The target is a DUF503 domain-containing protein from Chloroflexota.

Target sequence: MYVSGVTIRFSIKWSKSLKDKRSFTNSFKKKLQSKFNISISEIDDIDSIKFAHFGIVTTASSYKIISNRINKIYEYLNKSYLEAEMIKLEKFDLS

Starting nanobody, numbered sequentially along the chain: QVQLVESGGGLVQAGGSLRLSCAASGSTVSLAIVGWYRQAPGKQRELVAAILFADATVYADSVKGRFTISRDNAKNTVYLQMNSLKPGDTAVYYCNLVGFKYGSPTHYWGQGTQVTVSS

Structure prediction before any mutation:
Amino acid sequence: MYVSGVTIRFSIKWSKSLKDKRSFTNSFKKKLQSKFNISISEIDDIDSIKFAHFGIVTTASSYKIISNRINKIYEYLNKSYLEAEMIKLEKFDLS
Amino acid sequence: QVQLVESGGGLVQAGGSLRLSCAASGSTVSLAIVGWYRQAPGKQRELVAAILFADATVYADSVKGRFTISRDNAKNTVYLQMNSLKPGDTAVYYCNLVGFKYGSPTHYWGQGTQVTVSS
Repeated sequence: MYVSGVTIRFSIKWSKSLKDKRSFTNSFKKKLQSKFNISISEIDDIDSIKFAHFGIVTTASSYKIISNRINKIYEYLNKSYLEAEMIKLEKFDLS
Repeated sequence: QVQLVESGGGLVQAGGSLRLSCAASGSTVSLAIVGWYRQAPGKQRELVAAILFADATVYADSVKGRFTISRDNAKNTVYLQMNSLKPGDTAVYYCNLVGFKYGSPTHYWGQGTQVTVSS
């Protein structure tokens, strides 16, 4: 059993309220969950109106499967700028 | 900084139950990934259970249906409830926390707690 993930931080310069931020963060989570078998949550910047920091994690029974899935998620995130600027993107593993 | 203190290990007869606790300080368990690992003598350390983002959980096949991981945010503590224990569950159990507070994912480990299951 393997567990691996990606963290991503956005700058939402146009956001002026918690409602603006939630509009972005809800849309991002829904879009990513529709494309990948993952769990996702905000892991920092909780009270920030201008920043959102997500953790994305997935599990698999083999290293080859999980490595390929993480690479596909990473490539998707690098190609897709949503309504905010991506300012940080990192991979991590359990173990 | 980040410290993890495991407790709740001990000697128990097969079929018995134990609850392991991992109390964290210097990091918030609700914003982290927390896992329990075990290592038996002469074997590689293995992931037993983890609590992930949005309270998603994962278990090793060998413990599914017997072990339950949970989190108490008020106490900043993660638990492993171990039921129907078998001699093969004998190991040192380690808590691992992956924190994200300082930008990059960082692993923190506890000292471990011994679980011994007698026949």

All structures and outcomes here are computed predictions, and none has been confirmed by experiment.

The first candidate is p.Ser104Arg + p.Pro105Ile, both in CDR3. In the parent (the best design so far), Ser104 hydrogen-bonds to target Glu90 and Pro105 rests on target Phe92. Status of the pair: predicted affinity retained from the parent. Arg104 finds no stable partner, while Ile105 lies against target Glu90 and Phe92. The added packing may offset the lost hydrogen bond. Neither mutation is kept.

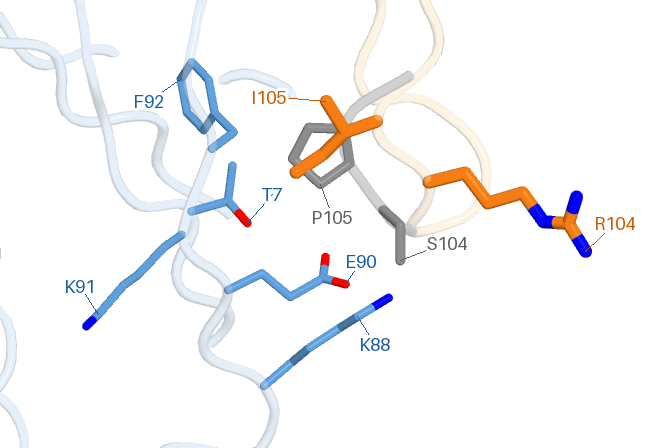
Close-up of p.Ser104Arg + p.Pro105Ile near target Lys88, Glu90 and Phe92, with old side chains gray, new ones orange and target residues blue. In every panel, a dashed line is a polar contact in that particular model; the text counts only contacts that most of the models share.

Next, p.Phe100Met replaces a CDR3 ring that contacts target Thr7, Ile43 and Phe92. This variant is predicted to show weaker binding than the parent. Met100 still reaches Ile43 and Phe92, but not Thr7. A flexible chain probably covers this hydrophobic surface less well than a flat, rigid ring. Phe100 stays.

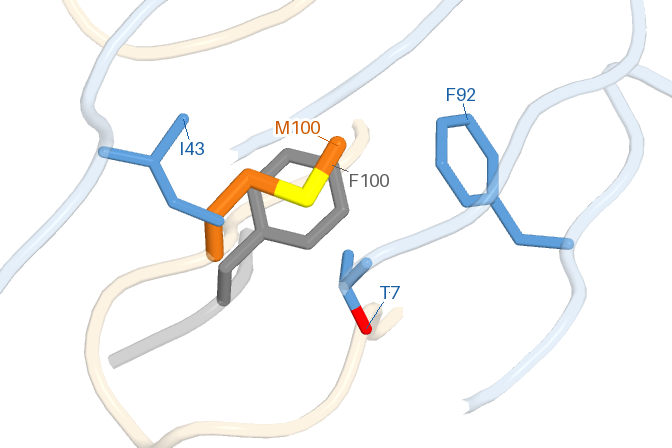
Position 100 in p.Phe100Met, with target Thr7, Ile43 and Phe92.

The mutation p.Gly103Asn adds a side chain to a CDR3 residue whose backbone hydrogen-bonds to target Lys88. Against the target, the variant performs on par with the parent in the prediction. Asn103 preserves that bond and leans on target His53 and Lys88, while binder Leu47 loses target Met1. There seems to be room for a side chain here, but no net benefit, so glycine remains.

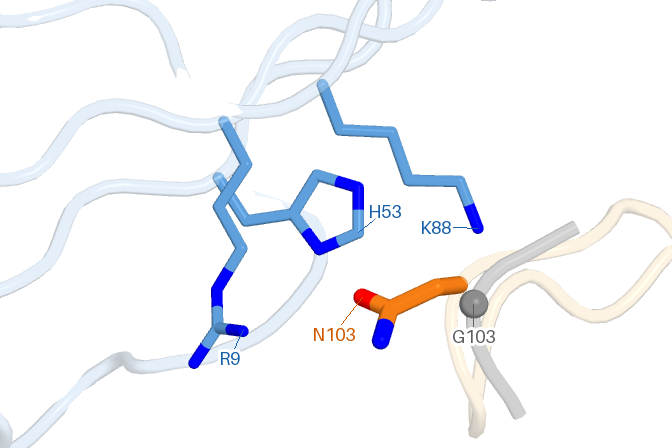
The p.Gly103Asn site beside target Arg9, His53 and Lys88.

In CDR2, p.Ala54Ile + p.Val58Phe enlarges two residues. Ala54 only grazes target Ile40 and Ser41, and Val58 sits against target Met1 and Thr59. What the pair produces is weaker predicted binding. Ile54 just brushes Ile40, and Phe58 holds Met1 but loses Thr59. The ring may be too bulky for its site, though the two effects cannot be separated. Both mutations are dropped.

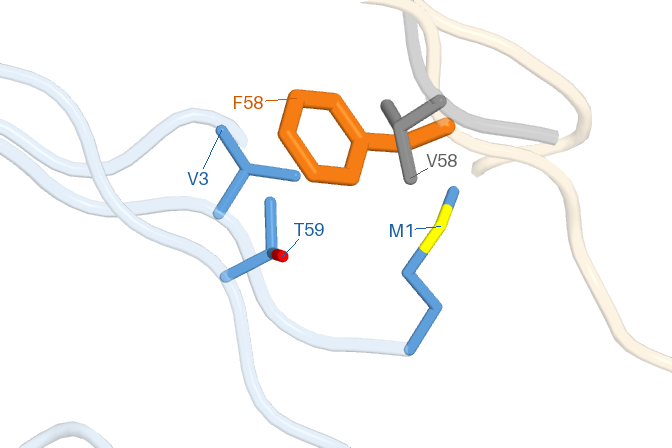
View of p.Val58Phe with target Met1, Val3 and Thr59.

The candidate p.Ile33Arg + p.Ser104Ala alters CDR1 Ile33, which touches target Phe92 and Leu94, and CDR3 Ser104, the partner of target Glu90. Our model suggests that the pair severely hinders recognition of the target. The complex cannot be placed reliably, so no new contacts can be read. A charge forced against hydrophobic residues is the likelier cause, since Ser104 was replaced earlier without evident cost, but neither mutation is isolated. The parent stands.

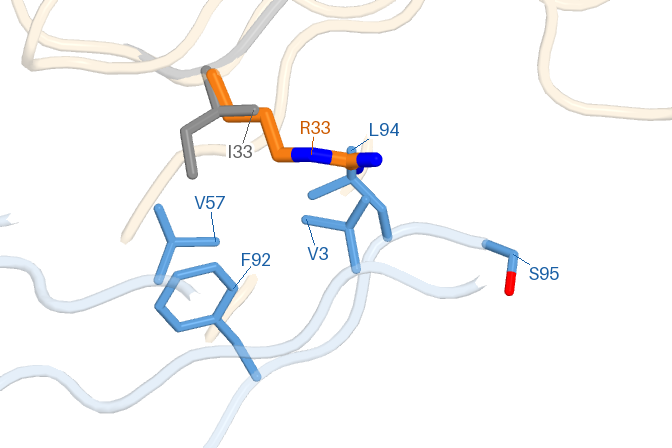
The p.Ile33Arg side chain, with the variant overlaid on the parent's pose, near target Val3, Val57, Phe92 and Leu94.

With p.Phe53Leu, the change falls on a CDR2 ring that spans target Ser41, Ile43, Gly55, Ile56, Val57 and Phe92. The variant has been compared with the parent, and its predicted binding is judged equivalent. Leu53 covers less ground but retains Ile43, Gly55 and Val57. A sizeable aliphatic group apparently supplies the hydrophobic contact that matters. With nothing gained, Phe53 is retained.

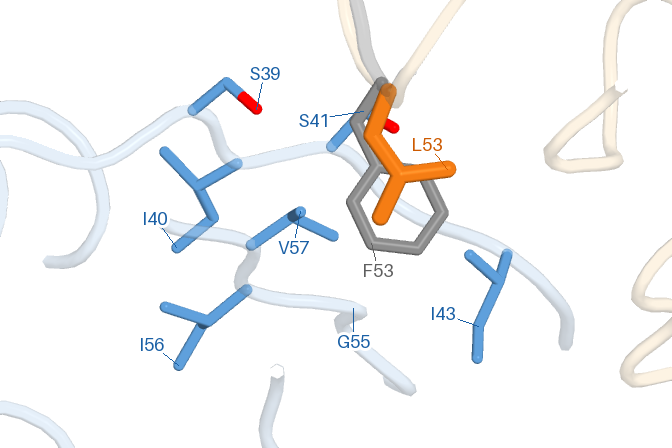
Position 53 in p.Phe53Leu, among target Ser41, Ile43, Gly55 and Val57.

The mutation p.Val58Ala trims the CDR2 residue lying on target Met1 and Thr59. Status of p.Val58Ala: predicted affinity improved over the parent. Ala58 keeps both contacts, and hydrogen bonds appear elsewhere, from binder Phe53 to target Ser39 and binder Gly103 to target His53, both involving backbone, and from binder Ser104 to target Lys88. Binder Phe53 meanwhile leaves target Ile56 and Phe92. The smaller side chain may let the nanobody settle into a better position, which would also fit the result with Phe58. This candidate becomes the parent.

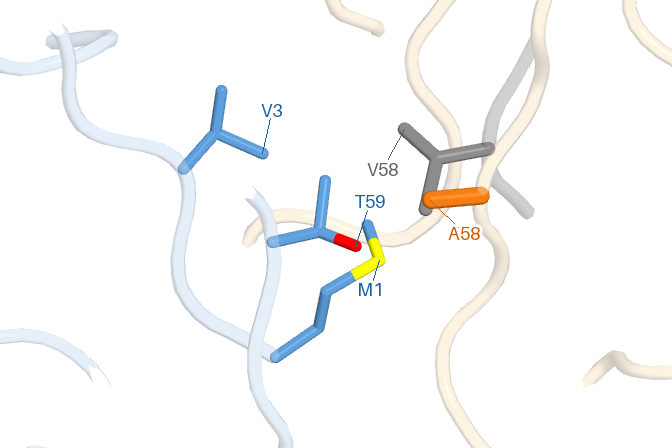
The p.Val58Ala site facing target Met1, Val3 and Thr59.

Next comes p.Phe53His. In the new parent, binder Phe53 contacts target Ser39, Ile40, Ser41, Ile43, Gly55 and Val57, with a backbone hydrogen bond to Ser39. The variant is expected to show weaker binding than the parent. His53 retains only Ser41, Gly55 and Val57, and the hydrogen bond disappears. Since leucine was tolerated, the site probably values hydrophobicity over ring shape, and imidazole is too polar. The mutation is discarded.

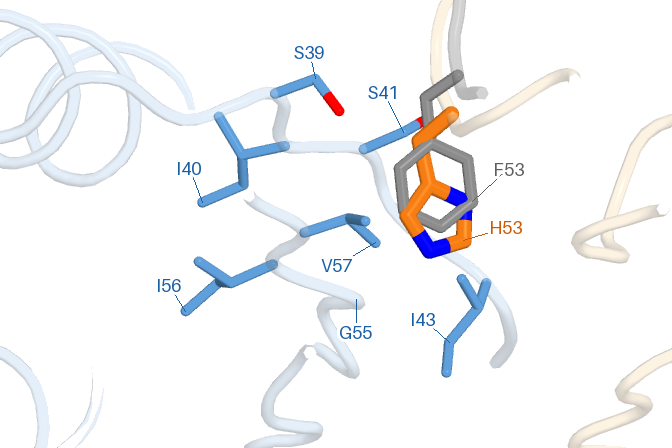
Close-up of p.Phe53His with target Ser39, Ser41, Ile43 and Val57.

In CDR3, p.His107Gln replaces a residue that hydrogen-bonds to the backbone of target Asp93 and touches target Leu94. Against the target, the variant is predicted to perform better than the parent. Gln107 keeps the hydrogen bond without the Leu94 contact. Binder Pro105 gains target Glu90, while binder Ser104 loses its bond to Glu90 and binder Ile33 loses target Leu94. A flexible amide may meet the backbone at a better angle, but the contacts do not clearly explain the gain. Gln107 joins Ala58 in the parent.

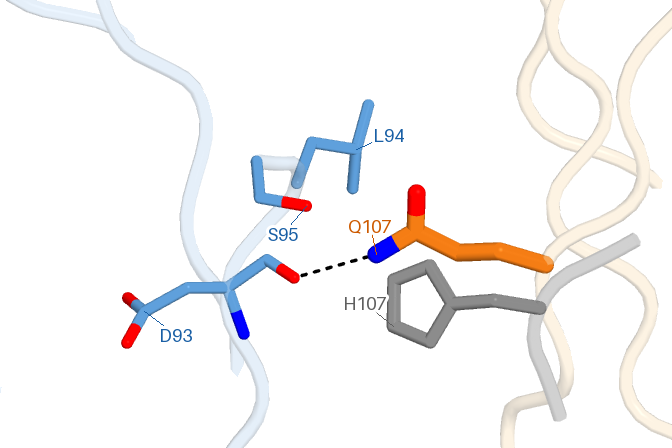
Position 107 in p.His107Gln, alongside target Asp93, Leu94 and Ser95.

The candidate p.Tyr59Arg + p.Phe100Met changes CDR2 Tyr59, which skims target Met1, and the CDR3 ring on target Thr7, Ile43 and Phe92. What this combination produces in the model is weaker binding. Arg59 stays peripheral, Met100 again misses Thr7, and the backbone bond of binder Gly103 moves from target His53 to Thr7. Methionine was unfavorable alone and could account for the result. Neither mutation is carried forward.

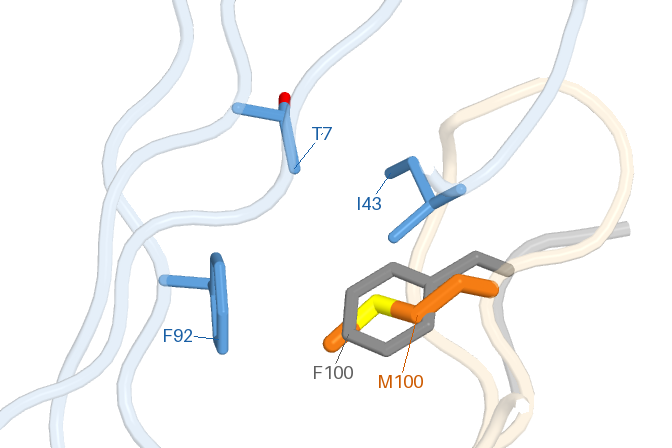
The p.Phe100Met half of the pair, with target Thr7, Ile43 and Phe92.

With p.Phe100Pro, the same ring on target Thr7, Ile43 and Phe92 gives way to proline. Our model suggests that this greatly hinders recognition of the target. Pro100 reaches only Ile43. Proline is short and constrains the backbone, so it probably both uncovers Phe92 and distorts CDR3, which would explain a larger penalty than with methionine. The parent is unchanged.

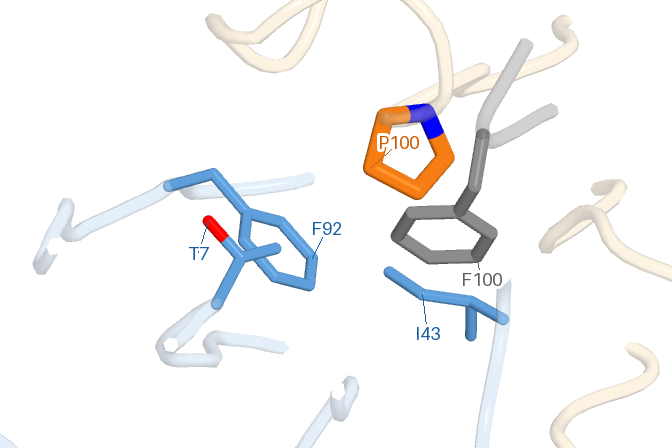
View of p.Phe100Pro against target Thr7, Ile43 and Phe92.

The mutation p.Ala54Phe enlarges a CDR2 residue that has no consistent target contact in this parent. Compared with the parent, its computed binding is judged equivalent. Phe54 meets target Ser41, and framework Leu47 of the binder picks up target Tyr2. A ring resting on a small polar residue probably buries too little hydrophobic surface to matter by itself. The candidate is set aside.

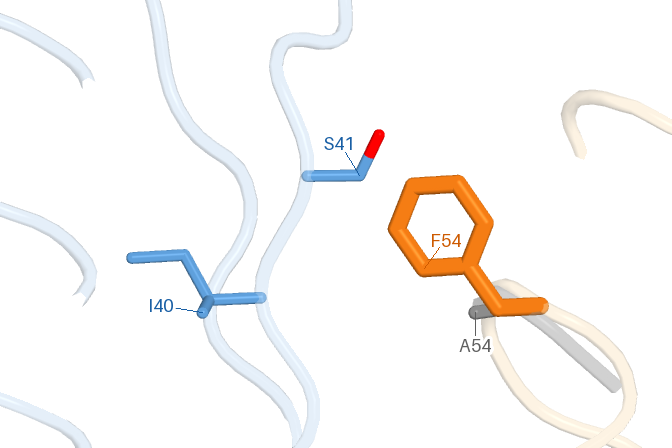
The p.Ala54Phe site next to target Ile40 and Ser41.

In CDR3, p.Tyr102Leu replaces a residue in only glancing contact with target Asp44 and Lys88. Status of p.Tyr102Leu: predicted affinity retained from the parent. Leu102 brushes the same residues and target His53. The position appears to lie at the rim, where the ring and hydroxyl contribute little. Tyr102 stays.

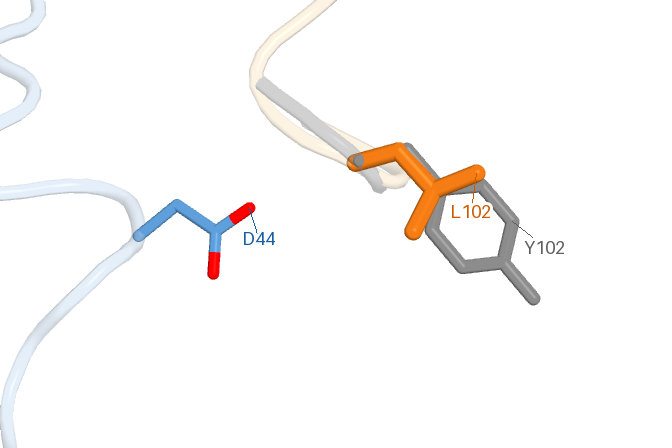
Position 102 in p.Tyr102Leu, near target Asp44.

Next, p.Tyr59Phe removes the hydroxyl from the CDR2 residue that skims target Met1. The variant is expected to show binding on par with the parent. Phe59 makes the same faint contact, suggesting that the hydroxyl has no role at the interface. The mutation is not adopted.

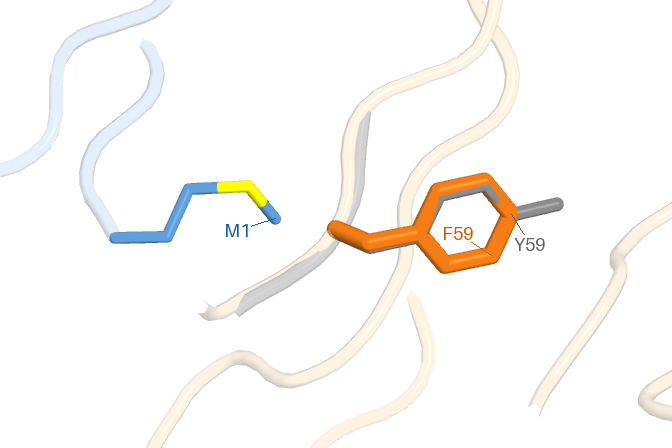
Close-up of p.Tyr59Phe with target Met1.

The mutation p.Tyr102Asp puts a negative charge at the CDR3 position that grazes target Asp44 and Lys88. Against the target, the modelled variant performs on par with the parent. Asp102 remains marginally in touch with Asp44 and forms no salt bridge to Lys88. Tolerance of both leucine and aspartate suggests a largely solvent-exposed side chain. The parent again stands.

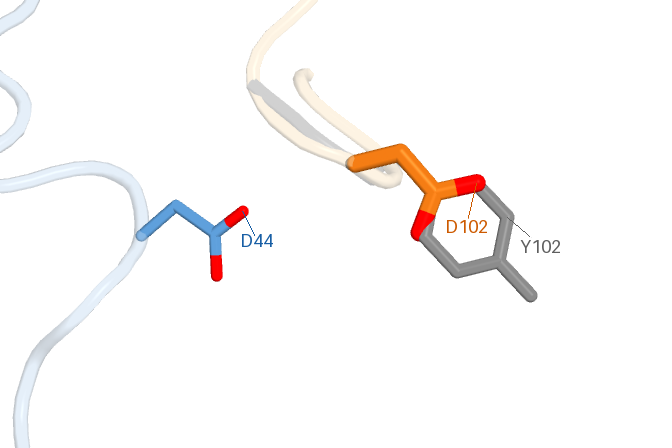
The p.Tyr102Asp site beside target Asp44.

The candidate p.Phe53Val + p.Tyr102Phe changes the CDR2 ring spanning target Ser39 to Ser41, Ile43, Gly55 and Val57, along with the CDR3 tyrosine near target Asp44 and Lys88. What the pair produces is weaker expected binding. Val53 loses Ile43, Gly55 and the backbone bond to Ser39, and Phe102 has no lasting contact. Given the tolerance at position 102, valine is the likelier cause. It seems too short to reach Ile43, which leucine retained and histidine also lost. Both mutations are dropped.

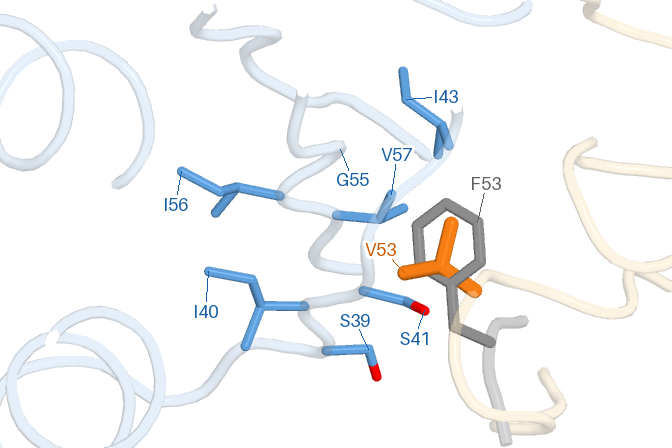
View of p.Phe53Val among target Ser39, Ile43, Gly55 and Val57.

In p.Ala50Pro + p.Phe100Met, CDR2 Ala50, just within reach of target Met1 and Val3, changes together with the CDR3 ring on target Thr7, Ile43 and Phe92. Our model suggests that the pair hinders recognition of the target. Pro50 sits more fully against Met1 and Val3, but binder Leu47 loses Val3, and Met100 once more lacks Thr7. Proline evidently does not rescue the methionine, and its own effect is unresolved. Neither is kept.

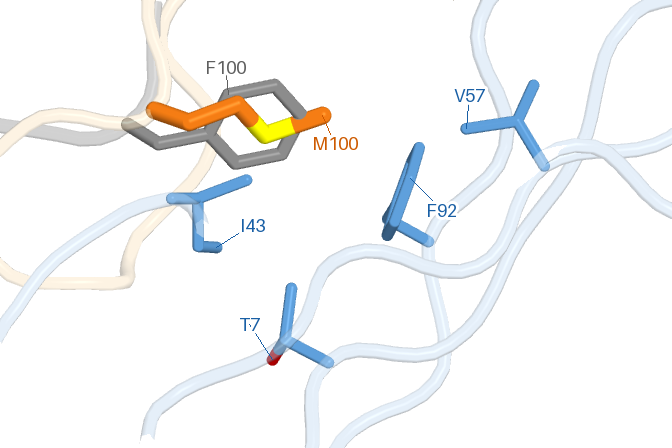
Position 100 in p.Phe100Met, with target Thr7, Ile43, Val57 and Phe92.

The candidate p.Ala54Phe + p.Ser104Arg alters CDR2 Ala54, which has no regular partner, and CDR3 Ser104, now hydrogen-bonded to target Lys88. Compared with the parent, its predicted binding is judged better. Phe54 meets target Ser41, while Arg104 makes no persistent contact. In the binder framework, Tyr37 gains a hydrogen bond to the backbone of target Leu94, and Leu47 reaches target Tyr2. Binder Phe100 loses target Thr7, binder Gly103 loses target His53, and binder Pro105 loses target Glu90. Phe54 alone was neutral, so the gain appears to need Arg104, perhaps only in combination. A small shift in pose could be responsible, but the arginine's contacts offer no explanation. Both mutations are kept.

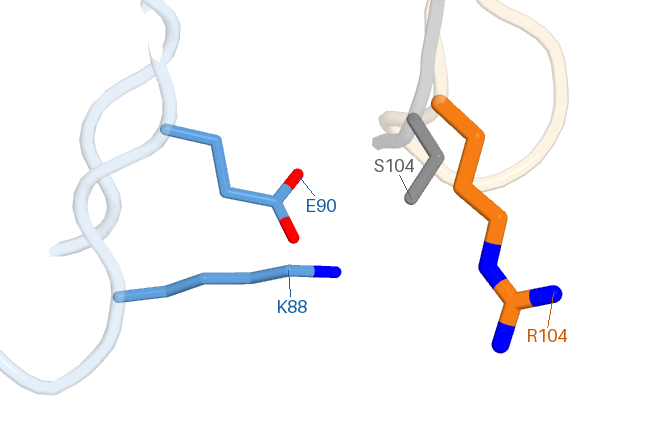
Close-up of p.Ser104Arg near target Lys88 and Glu90.

The best design overall is p.Ala54Phe + p.Val58Ala + p.Ser104Arg + p.His107Gln. It is predicted to bind far better than the starting nanobody, and its interface is modelled with confidence.

Final sequence: QVQLVESGGGLVQAGGSLRLSCAASGSTVSLAIVGWYRQAPGKQRELVAAILFFDATAYADSVKGRFTISRDNAKNTVYLQMNSLKPGDTAVYYCNLVGFKYGRPTQYWGQGTQVTVSS

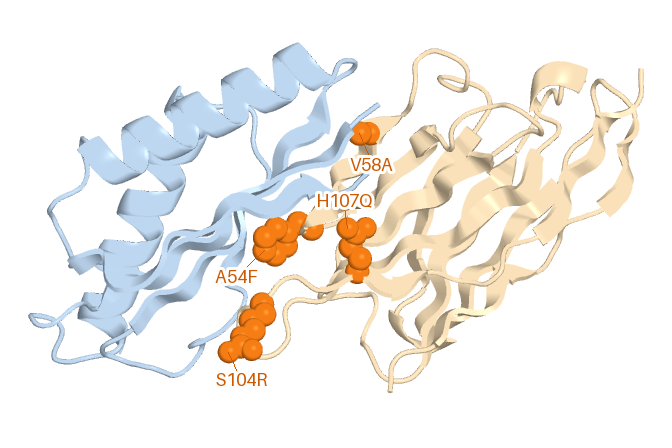
The whole final complex, with the target pale blue, the binder pale orange and side chains that differ from the start shown as orange spheres.

For this target, the predictions favor hydrophobic coverage of its strands, carried mainly by binder positions 53 and 100. Position 53 needs a large nonpolar side chain that reaches target Ile43, Gly55 and Val57, with phenylalanine retained and leucine tolerated on the starting design. Position 100 favors phenylalanine over target Ile43 and Phe92. Its contact with target Thr7 seems dispensable, since the final design lacks it. Binder Ile33, Leu47, Leu52, Val98 and Pro105 extend the nonpolar surface, and binder Tyr37 adds a hydrogen bond to the target backbone.

Position 58 favors a small residue against target Met1 and Thr59. Position 107 favors glutamine over histidine, lying on target Leu94 in the final model, and Phe54 with Arg104 is favored as a pair. Binder positions 59, 102 and 103 gain nothing from the single substitutions tried. The predictions argue against histidine at 53 and methionine or especially proline at 100. Less certainly, because these were tried only in pairs, they also disfavor valine at 53, a bulky ring at 58 and arginine at 33.